# Nanobody mutations at the surface of NinB

The target is the recombination protein NinB from Roseobacteraceae, possibly just one domain of it: MPAIVRITDEATRARAKHWVNIAEPGVTVTFRKPSRTDDQNSKLWAMIGDIRKQKEKHGKDMAADVWKAVFMRACEHEVAFATGLDGEPFPIGFRSSQLSVSQMADLITFIIQWGDEVGIEWSKEAKA

The starting binder is a nanobody (VHH) of 112 residues: EVQLVESGGGLVQAGGSLRLSCVASGINSNLNFMAWYRQPPGNERDWVATIVGSGTYYADSVKGRFTVSRDNAKNTLYLQMNSLEPEDTATYYCWDLLRNIWGQGTLVTVSS

Co-folded model of the target and the binder:
């Protein structure tokens, strides 16, 4: 998988410089502005992290990718019922990086609503 | 108001098998987002297995030995436990993930 660093402070800038310094000859380095899907994906994992830390509400040890699978399936099901029309279908065997901006927004909204209902306390990273 | 009631627990010898049931009552709902957890004596509740639609997921400690399934006609979630070990001794709980509802638990004791 490609290495990805989002430069947000001096520490992440230093990390990016380090990766360039140790890169093998022939490696391609790509600079791009952050996309909405990058931001949404970071928020998704922050929310799952918050849920996993609050073990009294859901137990412990359920893996982060299992939580993601639960929420992606639940959101897909809920969107189909709510609209009466299929929205953009979620990919089979899916990774959150393969979701459209609209699909990610629906997923994030679903998780926030569920978490608020069950009393999850969201971190700054999840609120960003 | 959904309630979950586990059953099927008991005493079994190591190497044996047991099938747990979790019956949902109240609202007629699908059991598409369900999990099994267990609490060993004197310990925290540990994840065992999750069923999401047709997908099943297992903790490493039970893979290949335990199978989660459901029968929507009976509003029942199952956990088939094979090749039981003394370390599987615990109170087993079913959990409705989306409604955040837990059952009362059923005790499984595995003797050596």

The site on NinB combines a hydrophobic helical patch, including V66, V70 and A74, with the charged R73 and a loop carrying K60, D61 and M62. The nanobody meets it with its three CDR loops and part of its framework. Numbering is sequential along each chain, without an antibody scheme.

All structures and binding verdicts here are computed, not measured. Each variant is compared with the parent, the best design so far, and its mutations are dropped unless stated otherwise.

## 1. What does W95N do in CDR3?

It gives a better predicted binder and becomes the parent. The tryptophan lies against target H58 and W67, whereas asparagine only grazes target K55. The nanobody shifts, losing some CDR3 packing, and its Y37 and D46 gain hydrogen bonds to target E56 and the K60 backbone, respectively. Removing bulk may let the framework settle more favorably.

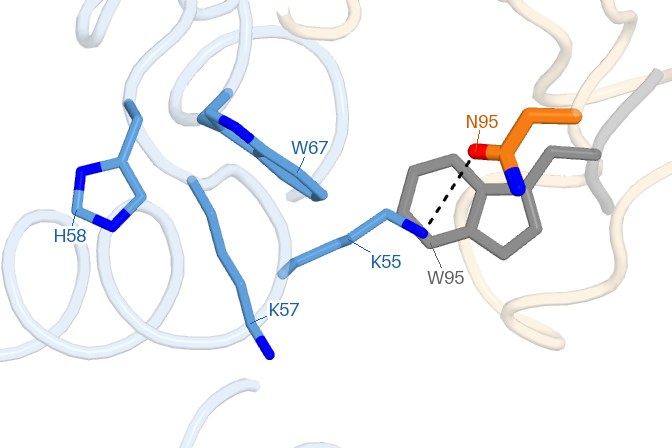
W95N with target K55, K57, H58 and W67, showing the old side chain in gray, the new in orange and target residues in blue. Throughout, dashed lines are the polar contacts of just the one model drawn; a bond that most other predictions lack is treated as absent in the text.

## 2. How does T50H fare in CDR2?

The variant is far inferior by the score. Threonine rests on target M62 and V66, but with histidine the nanobody cannot be placed reliably. A larger, polar ring probably does not fit against this hydrophobic pair.

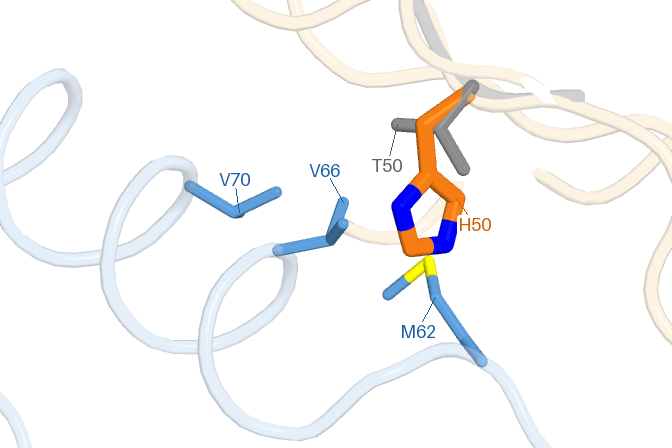
T50H, laid onto the parent's pose, with target M62, V66 and V70.

## 3. What follows from V52N in CDR2?

The modelled interface deteriorates sharply. Valine sits against target V70 and R73, while the asparagine variant has no dependable binding position. The likely cost is putting a polar amide where a nonpolar side chain covers the helix.

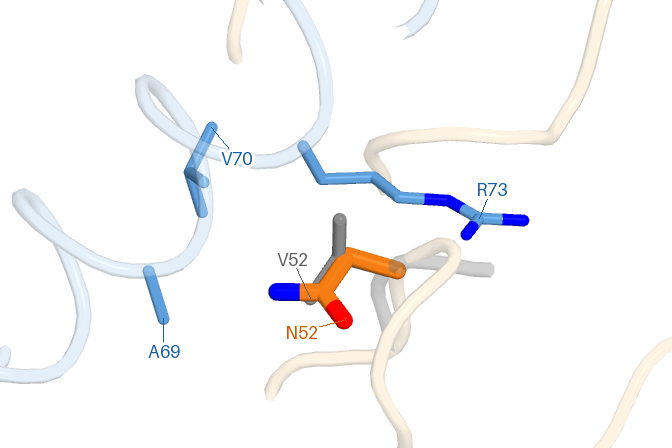
V52N, laid onto the parent's pose, with target A69, V70 and R73.

## 4. What is the effect of F33I in CDR1?

The modelled interface improves, and F33I is carried forward. Isoleucine keeps the ring's contacts with target R73 and A74 and adds V70, suggesting that a compact, branched side chain fits this helix better. Among other adjustments, binder Y37 switches its hydrogen bond from target E56 to D61.

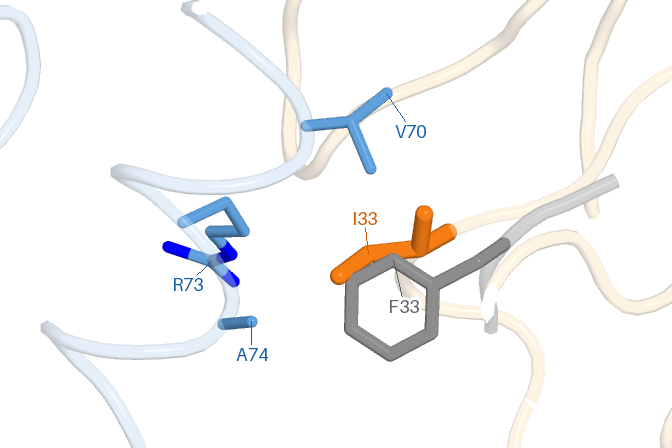
F33I with target V70, R73 and A74.

## 5. How does L97F in CDR3 compare?

It is about level by the score, so the parent stays. Leucine touches target M62, while phenylalanine reaches W67, V70, F71 and W114. However, binder L98 loses its packing against target V70 and F71 and its backbone hydrogen bond to W114, which may cancel the gain.

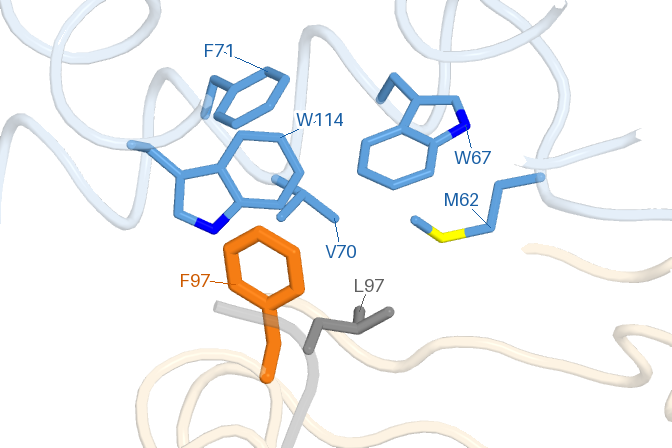
L97F with target M62, W67, V70, F71 and W114.

## 6. What do Y57W, L97W and N100S do together?

They make a far poorer predicted binder, which adopts a different pose. In CDR2, residue 57 leaves target V66 and A69 for F81, A82 and T83. In CDR3, W97 keeps target M62 and adds K60, V70, E88 and P89, while residue 100 trades a faint touch on target K55 for a hydrogen bond to K60. No single mutation can be blamed.

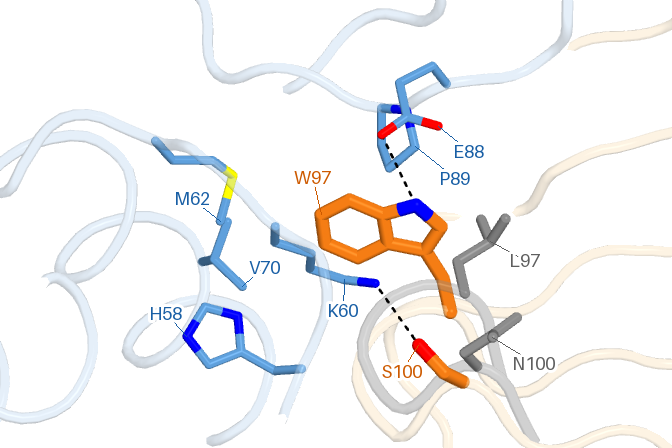
L97W and N100S, with the parent laid onto the new pose, near target K60, M62, V70, E88 and P89.

## 7. What happens with I33T, Y57R and L98F?

This variant, changed in every CDR, is far inferior by the score and has no trustworthy pose. In the parent, I33 covers target V70, R73 and A74; binder Y57 covers V66 and A69; and binder L98 nestles among V70, F71, F110 and W114. Disturbing three largely hydrophobic contacts may be too much, though their separate effects are unknown.

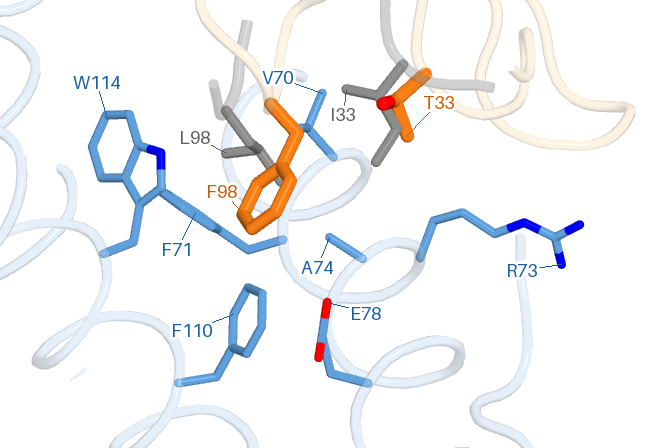
L98F and I33T with target V70, F71, R73, A74, F110 and W114.

## 8. How does V52L fare in CDR2?

The result is a poorer predicted binder. Leucine retains target V70 and R73 and adds A69, but binder Y57 loses its own contact with that alanine. The longer side chain seems to crowd its neighbor, so size probably matters here as well as hydrophobicity.

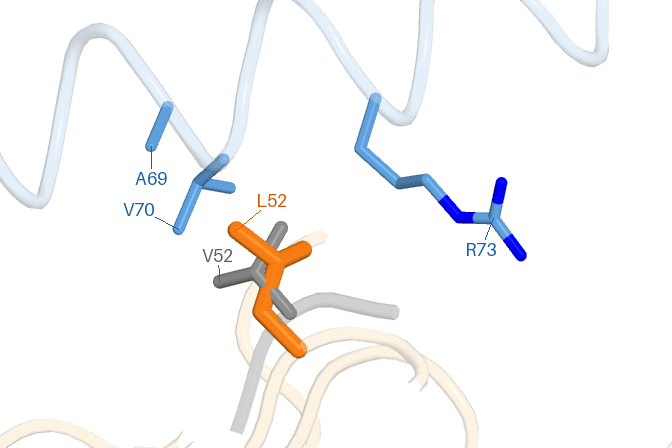
V52L with target A69, V70 and R73.

## 9. What does N30S do in CDR1?

The modelled interface is essentially unchanged. Neither asparagine nor serine makes a lasting contact with NinB, which probably explains the indifference.

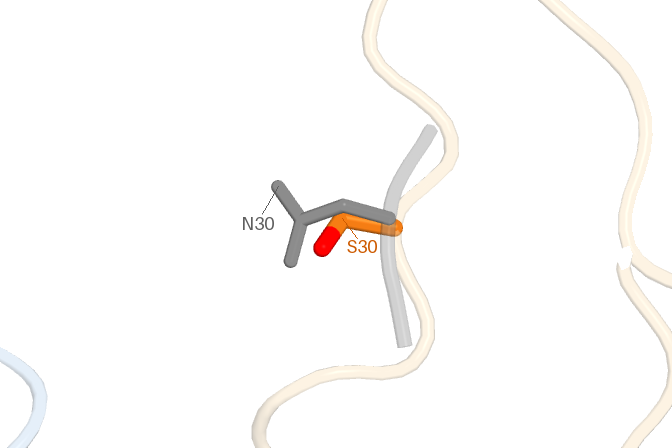
N30S, with no target residue close enough to draw.

## 10. What is the effect of N100L in CDR3?

By the score, it is inferior. Asparagine only brushes target K55, while leucine settles against H58 and V118. Binder E44 gains a salt bridge to target K55 but leaves H58 and G59, and binder Y37 loses its hydrogen bond to target D61. The framework's losses may outweigh the gains.

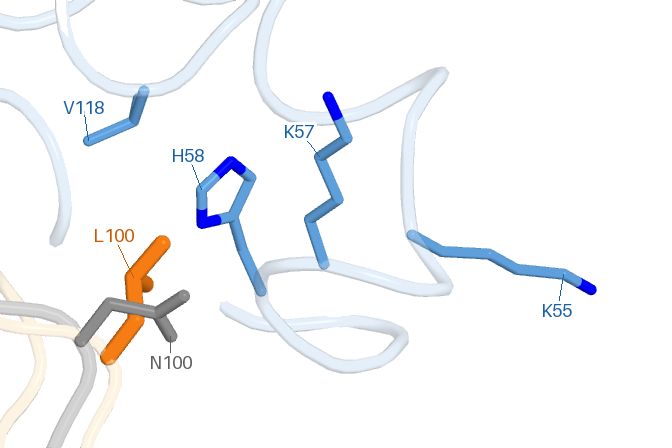
N100L with target K55, K57, H58 and V118.

## 11. What follows from I33D in CDR1?

The modelled interface deteriorates. Aspartate forms a salt bridge with target R73 but gives up isoleucine's packing against V70, R73 and A74. Binder Y37 also loses its hydrogen bond to target D61. A charge pair apparently cannot replace nonpolar coverage here, perhaps because stripping water from a carboxylate is costly.

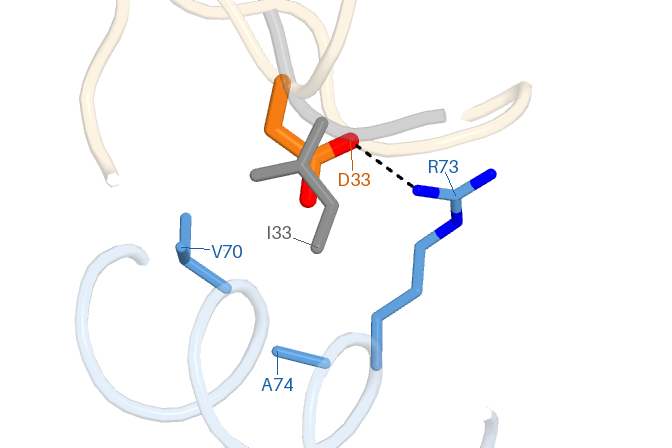
I33D with target V70, R73 and A74.

## 12. How does N32R in CDR1 compare?

Predicted binding stays about the same. Asparagine skims target R73, whereas arginine leans on target H77, a new contact that brings no evident benefit.

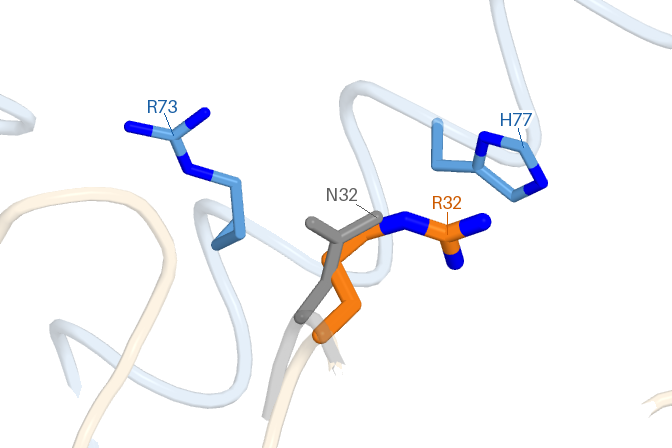
N32R with target R73 and H77.

## 13. What happens with N100R in CDR3?

It produces a much poorer predicted binder. In place of asparagine's faint contact with target K55, arginine lies along K60 and M62, with a backbone hydrogen bond to K60, and the pose shifts. A long, positive side chain may be hard to accommodate near these lysines.

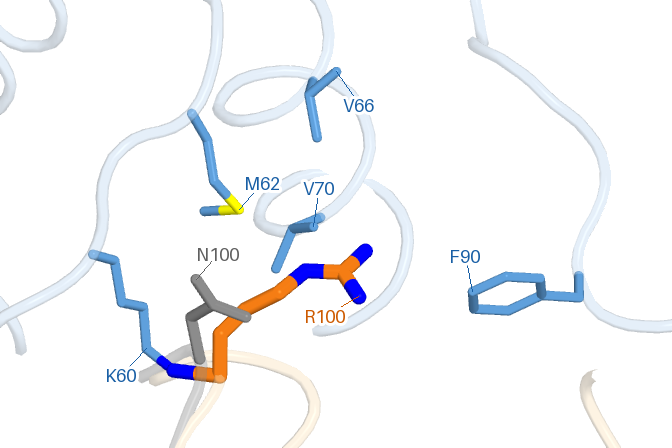
N100R, with the parent laid onto the new pose, near target K60, M62, V66, V70 and F90.

## 14. What does N32Q do in CDR1?

The variant roughly ties with the parent by the score. The longer amide turns a marginal touch on target R73 into a hydrogen bond, which may be worth little more than the bonds to water it replaces.

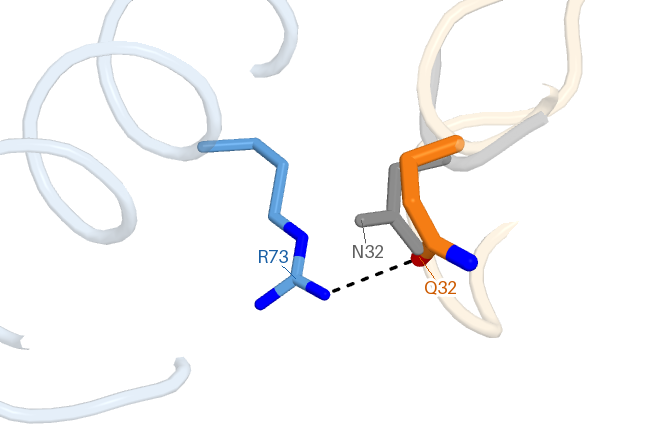
N32Q with target R73.

## 15. How does N32K fare in CDR1?

It is a comparable predicted binder. Lysine rests against target H77 and brings a positive charge near R73, which asparagine hardly reaches. With arginine and glutamine also making little difference, binder position 32 appears tolerant of polar side chains.

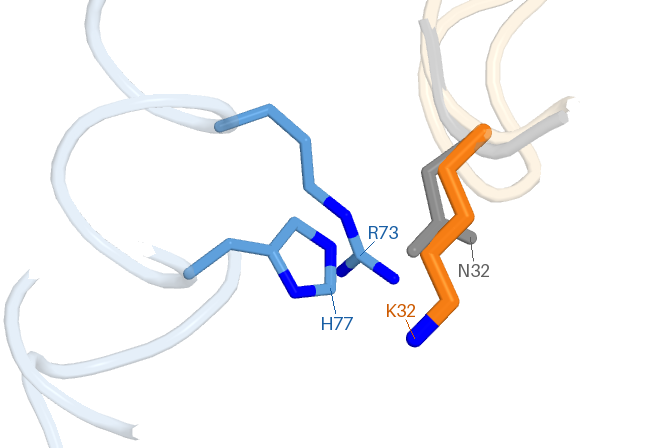
N32K with target R73 and H77.

## 16. What do G53D, G55K and L97F do together?

The variant is superior by the score, and all three mutations enter the parent. In CDR2, glycine 53 scarcely meets target R73, while aspartate lies against it and forms a salt bridge. Binder residue 55 has no stable contact before or after.

In CDR3, residue 97 exchanges target M62 for K60, W67, V70, F71, A74 and W114, and binder L98 moves from target V70 and F71 to A74 and H77. Since L97F alone is neutral, the gain probably needs at least one CDR2 mutation. The salt bridge is a plausible contributor, but G53D is not tested alone.

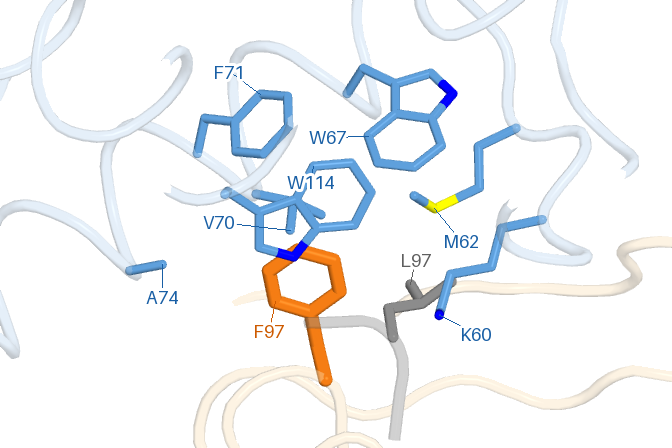
L97F with target K60, M62, W67, V70, F71, A74 and W114.

## 17. What is the effect of N95R in CDR3?

The modelled interface deteriorates greatly. Asparagine lightly touches target K60, while arginine makes a hydrogen bond to the backbone of target H58. These contacts alone do not explain the drop. Given that asparagine also outperforms tryptophan, the position may have little room for bulk.

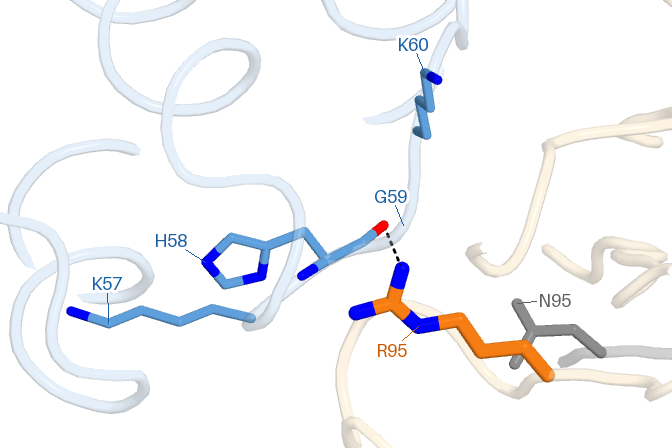
N95R with target K57, H58, G59 and K60.

## 18. How does D53Y in CDR2 compare?

It is a far poorer predicted binder. Tyrosine still lies against target R73 but cannot form the salt bridge. Binder N32 and I33 also lose their packing on that arginine, and binder F97 loses target A74. This suggests that aspartate helps hold the arginine where its neighbors can reach it.

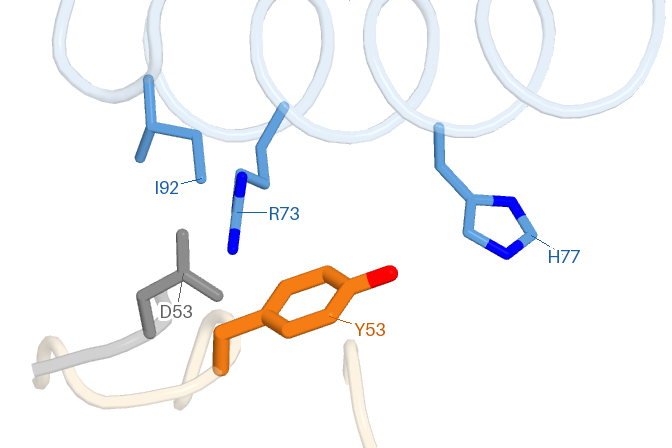
D53Y with target R73, H77 and I92.

## The best design

Variant 16 is best overall and far superior to the start by the score, with a confidently modelled interface. It carries F33I, G53D, G55K, W95N and L97F.

Its sequence is: EVQLVESGGGLVQAGGSLRLSCVASGINSNLNIMAWYRQPPGNERDWVATIVDSKTYYADSVKGRFTVSRDNAKNTLYLQMNSLEPEDTATYYCNDFLRNIWGQGTLVTVSS

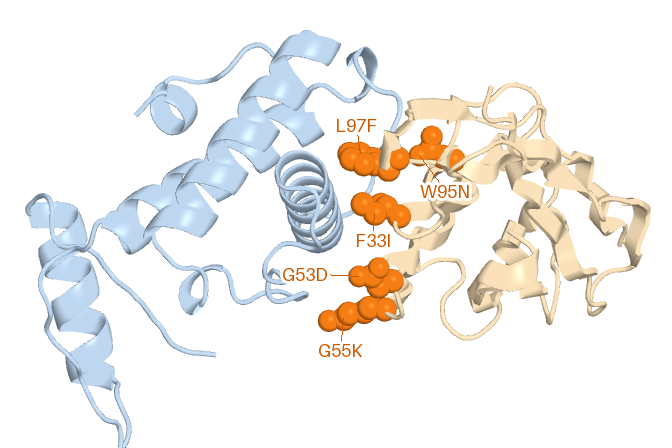
The final complex, with the target pale blue, the binder pale orange and side chains that differ from the start as orange spheres.

## What NinB wants from a binder

The predictions favor closely fitted nonpolar side chains over the target helix around V70: isoleucine at binder position 33 and valine at 52. Alongside the CDR2 mutations, phenylalanine at 97 suits the target's aromatic W67, F71 and W114, with binder L98 beside it. Binder W47, T50 and Y57 together cover target M62, V66 and A69.

Charge is favored in particular places. An aspartate pairing with target R73 suits binder position 53, yet is unfavorable at 33, where it replaces hydrophobic packing. Binder E44 pairs with target K55, though no variant tests it. Near the target's K60 loop, a small, neutral asparagine is the best option tried at binder positions 95 and 100, while 30 and 32 tolerate the polar substitutions tried.

In the binder, the predictions argue against histidine at 50, a polar or longer side chain at 52, tyrosine at 53, bulk at 95, and leucine or arginine at 100. Added contacts often bring no predicted gain when neighboring residues lose theirs.